# Side-chain substitutions in a minibinder against Cys-tRNA deacylase

The starting design is a 65-residue minibinder modelled against a bacterial Cys-tRNA(Pro)/Cys-tRNA(Cys) deacylase.

Target sequence: MGGEGDFPTTPAIRALKAAQVAYTAHQYAYEPHGGTAQCARQMGIPEHHVVKTIVLKTSEGKPLVMLMHGDAEISLNKLARILGVKRVETCTVEEAERTSGYFVGGTSPFGFRKRVPVYAEASIFDLDWIVINGGARGFFVKIAPEILRTVAAAEPVEAKQSDAPGGSAKA

Starting binder sequence: MTEEEERRMRNALLKFINEYVAKYGIDPYKVPKEAIKEELKKQGYPEELLEEGVFYIRDYLRDQI

The binder's first helix lies along the target from Glu89 to Glu94. The following loop meets target residues Glu73 to Asn77, while the third helix and tail reach the target's His33, Lys52 and Thr90 to Val93. All structures and binding changes described here are computed, and none was checked by measurement.

Each variant is built on and compared with the working design, the best one up to that point.

1. L14T is predicted to strengthen binding. In the first helix, threonine rests against target Thr90 and Thr92, as leucine did, and binder Arg10 and Lys15 gain contacts nearby. A compact, branched side chain may fit this spot better, although some polar contacts elsewhere are lost. This becomes the working design.

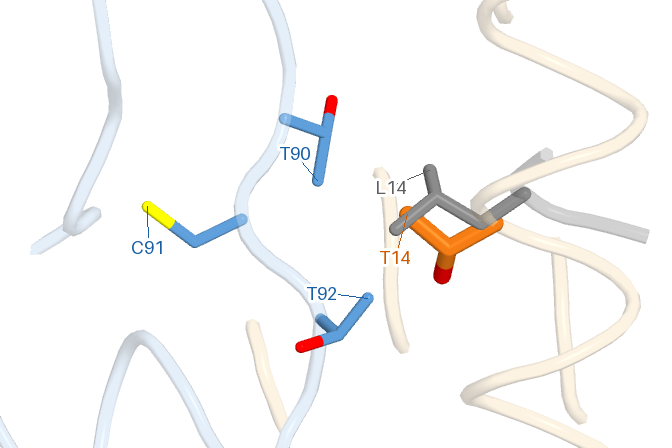
L14T, with the old side chain in gray, the new one in orange, and target Thr90, Cys91 and Thr92 in blue. Each close-up shows one of several predicted models, with close polar atoms joined by dashes; the description keeps to bonds found in a majority of the models.

2. T14Q is computed to be strongly unfavorable. Glutamine hydrogen-bonds to target Glu95 and the Thr90 backbone, but both it and binder Tyr60 give up packing against Thr90. The longer side chain may disturb a close fit that its new bonds cannot replace.

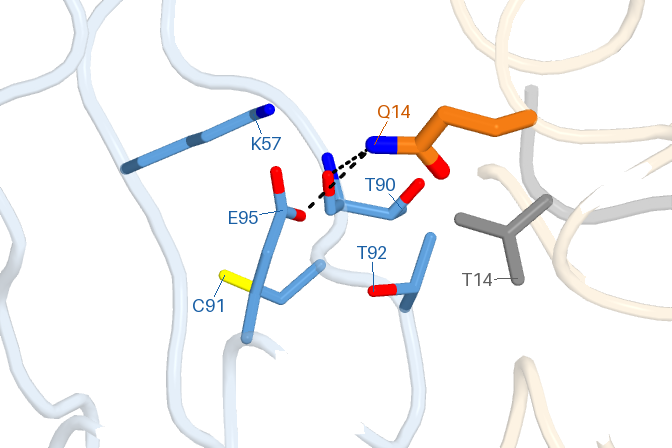
T14Q beside target Lys57, Thr90, Thr92 and Glu95.

3. With T14H, predicted affinity is much lower. Histidine trades threonine's packing against target Thr90 for hydrogen bonds to that residue and the Cys91 backbone. Further along the helix, binder Glu3, Glu6 and Arg7 lose contacts, suggesting that the ring unsettles how the helix sits. Thr14 stays.

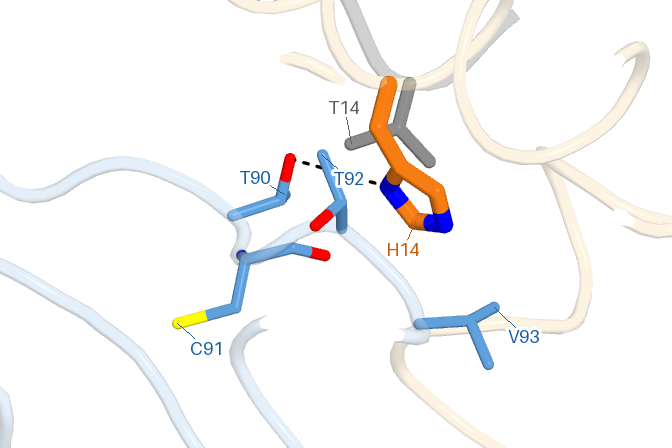
T14H with target residues Thr90 to Val93.

4. N18H+D63E makes the modelled interaction far weaker. Previously, binder Asn18 touched target Glu89 and bonded to the Thr90 backbone, while binder Asp63 formed a salt bridge with target Lys52. The variant cannot be placed reliably on the target, so its contacts offer no explanation, and neither substitution can be blamed alone.

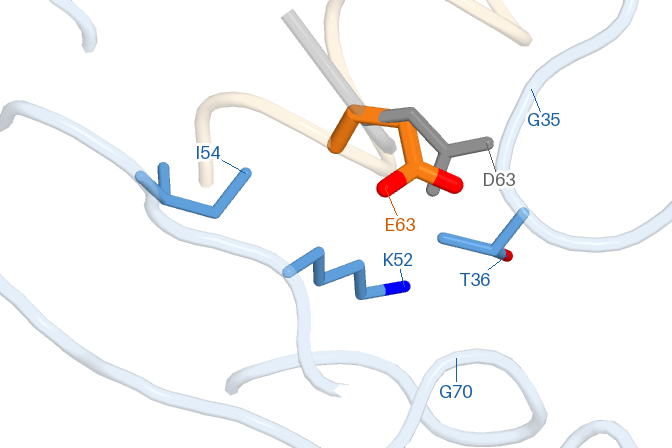
D63E, overlaid on the earlier design's pose, near target Gly35, Thr36 and Lys52.

5. D63L leaves predicted affinity about the same. At the end of the third helix, the salt bridge to target Lys52 gives way to a leucine that only grazes the surface. That charge pair appears dispensable, or is offset by new hydrogen bonds from binder Asp27 and Asp59. The working design keeps Asp63.

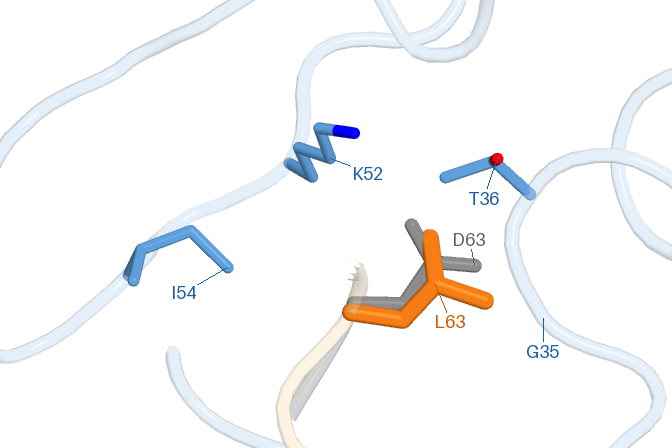
D63L among target Gly35, Thr36, Lys52 and Ile54.

6. For N11E, the predicted effect is roughly neutral. Glutamate keeps this first-helix position's contacts with target Thr92 and Val93 and adds hydrogen bonds to Thr92 and the Glu94 backbone. It also brings a negative charge close to Glu94's own, which may cancel the benefit. Asn11 is retained.

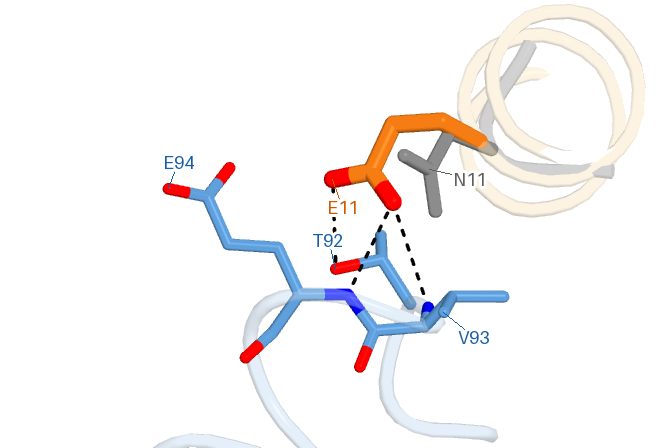
N11E next to target Thr92, Val93 and Glu94.

7. L61N is predicted to weaken binding greatly. Leucine in the third helix lay against target Thr90, whereas the asparagine variant has no dependable docked arrangement. Losing a nonpolar contact is a plausible cause, though there are no new contacts to test that idea against.

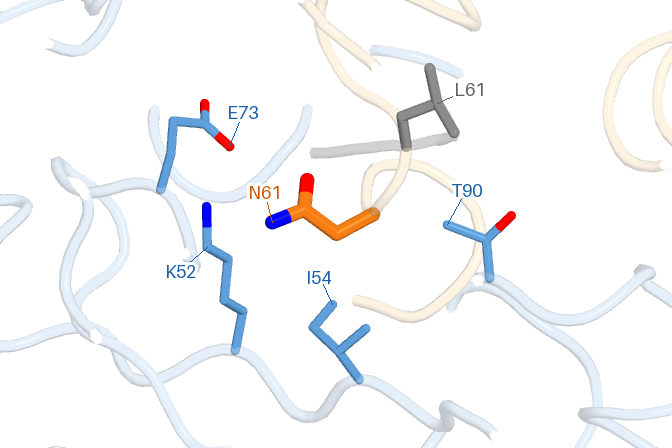
L61N with target Lys52, Ile54, Glu73 and Thr90.

8. R7W+N18H has a large negative predicted effect. Tryptophan spreads over target Val93, Glu94 and Glu97, replacing arginine's salt bridge to Glu97 with a hydrogen bond. Binder His18 scarcely reaches the target and lacks asparagine's bond to the Thr90 backbone. Both variants containing N18H fare poorly, which casts suspicion on it without isolating it.

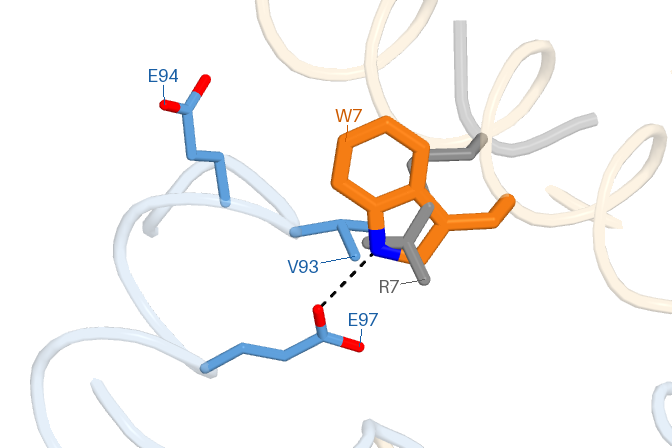
R7W beside target Val93, Glu94 and Glu97.

9. With Y29R, the modelled interaction gets weaker. The loop tyrosine leaned on target Glu73, and arginine adds a salt bridge there and a bond to the Ile74 backbone. However, the binder shifts, and its Tyr60 loses hydrogen bonds to the backbone of target Thr92 and Val93. The local gain seems to come at a greater cost elsewhere.

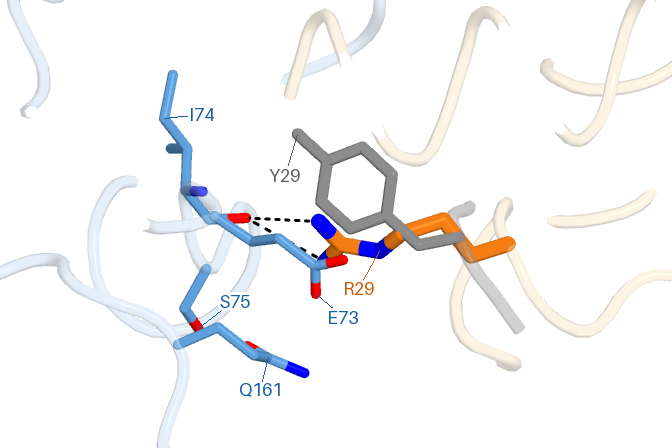
Y29R near target Glu73, Ile74, Ser75 and Gln161.

10. R10P is computed to be unfavorable. Proline still touches target Val93, as arginine did, but binder Glu3, Glu6 and Arg7 lose contacts with target Arg137, His33 and Val93, respectively. Proline cannot donate the backbone hydrogen bond a helix needs, so it probably distorts the start of the first helix.

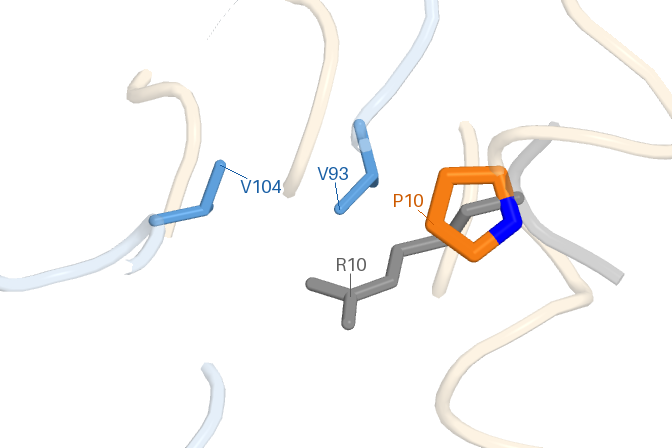
R10P with target Val93 and Val104.

11. For D27E, predicted affinity is higher. In the working design, this loop aspartate bonded to target Gln161. Glutamate instead settles against target Ser75 and Asn77, hydrogen-bonding to both side chains and to the backbone of Leu76 and Asn77. Its extra methylene likely supplies the reach for this network, while binder Tyr29 takes over the contact with Gln161. The substitution is carried forward.

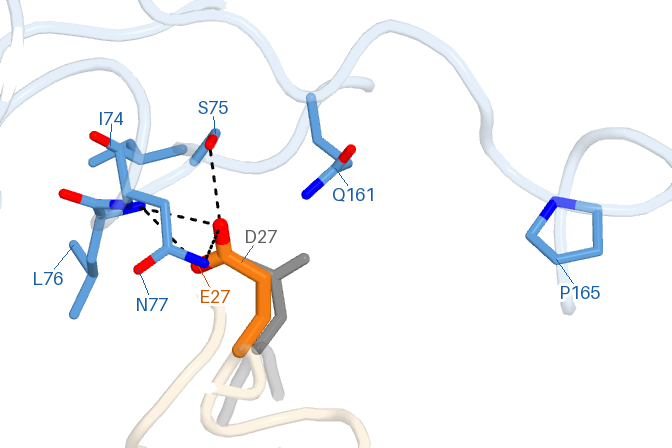
D27E alongside target Ser75, Leu76, Asn77 and Gln161.

12. T14S is predicted to weaken binding sharply. Serine keeps the contact with target Thr92 but loses the one with Thr90, and binder Tyr60 loses its bond to the Thr92 backbone. Serine is threonine without the methyl group, so that small piece of packing appears to matter, and smaller size alone is no advantage.

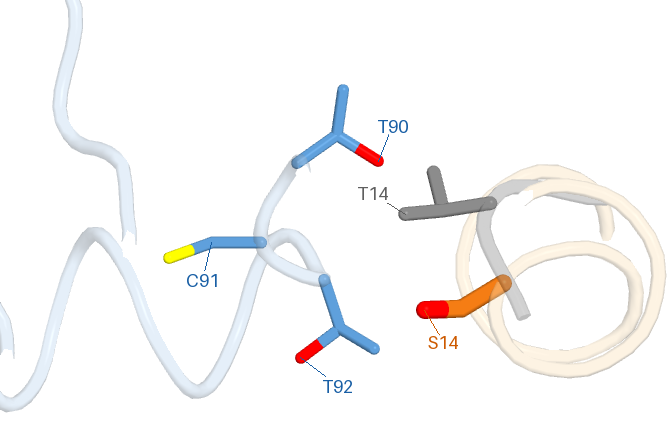
T14S beside target Thr90, Cys91 and Thr92.

13. The predicted effect of R10L+F55K is positive. Binder Leu10 stays against target Val93 but drops arginine's hydrogen bond to target His33. In the third helix, Lys55 only brushes His33, where phenylalanine packed. Binder Asn11 gains a bond to the target's Glu94 backbone. Leucine may suit the nonpolar valine, but the contacts do not clearly explain the gain or assign it to either substitution. Both enter the working design.

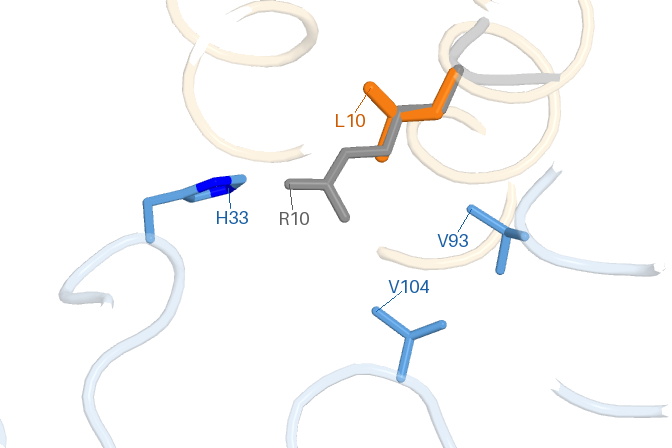
R10L with target His33, Val93 and Val104.

14. I26W+Y60T is computed to be highly unfavorable. Binder Tyr60 bonded to the target backbone from Cys91 to Val93 and packed against Val93 and Val104; threonine merely skims target His33. In the loop, Ile26 had little contact and tryptophan finds no lasting one. Losing the tyrosine is the likelier cause, though the pair does not separate the effects.

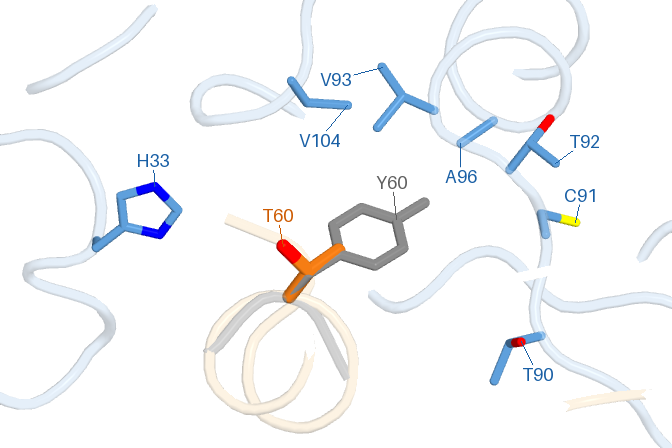
Y60T near target His33, Cys91, Thr92, Val93 and Val104.

15. With R7L+E27F, predicted affinity falls a long way. Binder Leu7 keeps touching target Val93 but cannot form arginine's salt bridge to Glu97. Binder Phe27 rests on target Gln161, abandoning glutamate's hydrogen bonds along Ser75 to Asn77. Each substitution removes polar interactions, and either or both could account for the drop.

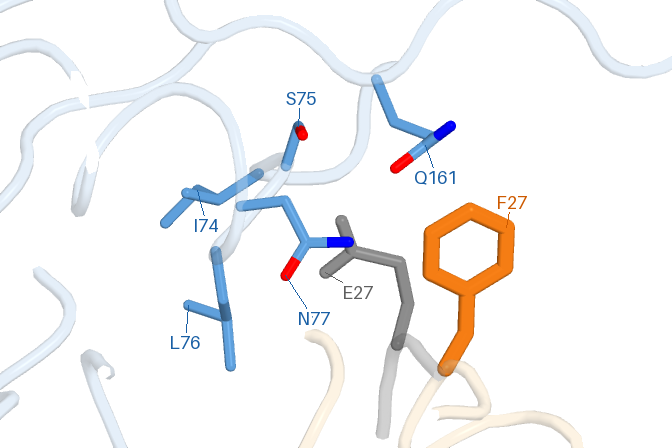
E27F beside target Ser75, Leu76, Asn77 and Gln161.

16. L61K makes the modelled interaction weaker. Lysine preserves the packing against target Thr90 and adds a hydrogen bond to it. Its hydrocarbon stem may stand in for leucine better than asparagine does, while its charge may be costly to tuck into the interface. Leu61 stays.

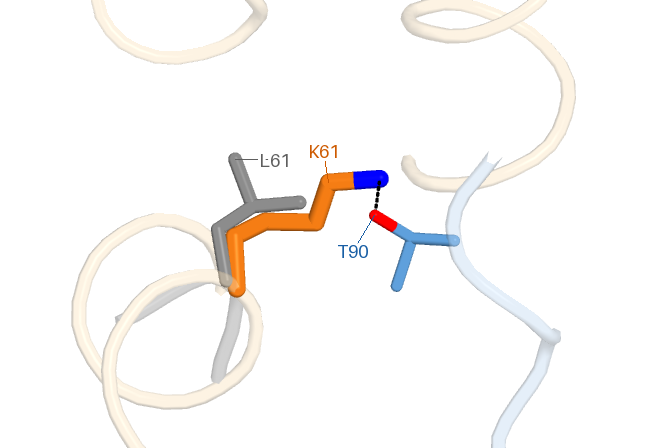
L61K next to target Thr90.

The best design overall is variant 13, which carries R10L+L14T+D27E+F55K relative to the start. Its predicted affinity is far higher than the starting design's, and its interface is modelled with confidence.

Final binder sequence: MTEEEERRMLNALTKFINEYVAKYGIEPYKVPKEAIKEELKKQGYPEELLEEGVKYIRDYLRDQI

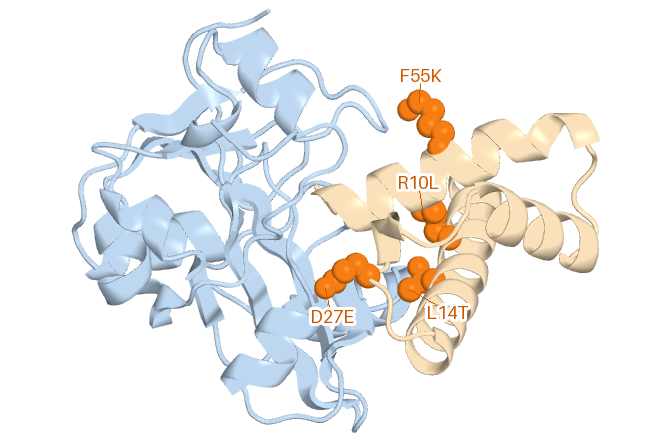
The final complex, with the target in pale blue, the binder in pale orange, and the side chains changed by R10L+L14T+D27E+F55K as orange spheres.

The predictions favor a close fit to the target's Thr90 to Val93 stretch. At binder position 14 they prefer threonine, small and branched, over serine and the larger leucine, glutamine and histidine. At position 61 they prefer nonpolar leucine to asparagine or lysine. Binder Tyr60 appears to anchor the same region, with a ring for packing and a hydroxyl for backbone bonds, flanked by Asn18 and the positive Arg7. The evidence for those three comes only from paired substitutions.

In the binder's loop, the predictions favor glutamate at position 27, long enough to hydrogen-bond along target Ser75 to Asn77, and tyrosine over arginine at 29. Leu10 and Lys55 are favored as a pair, while positions 11 and 63 tolerate glutamate and leucine, respectively. The models argue against proline within the first helix, and against adding a hydrogen bond or salt bridge at the expense of the fit around target Thr90 to Val93.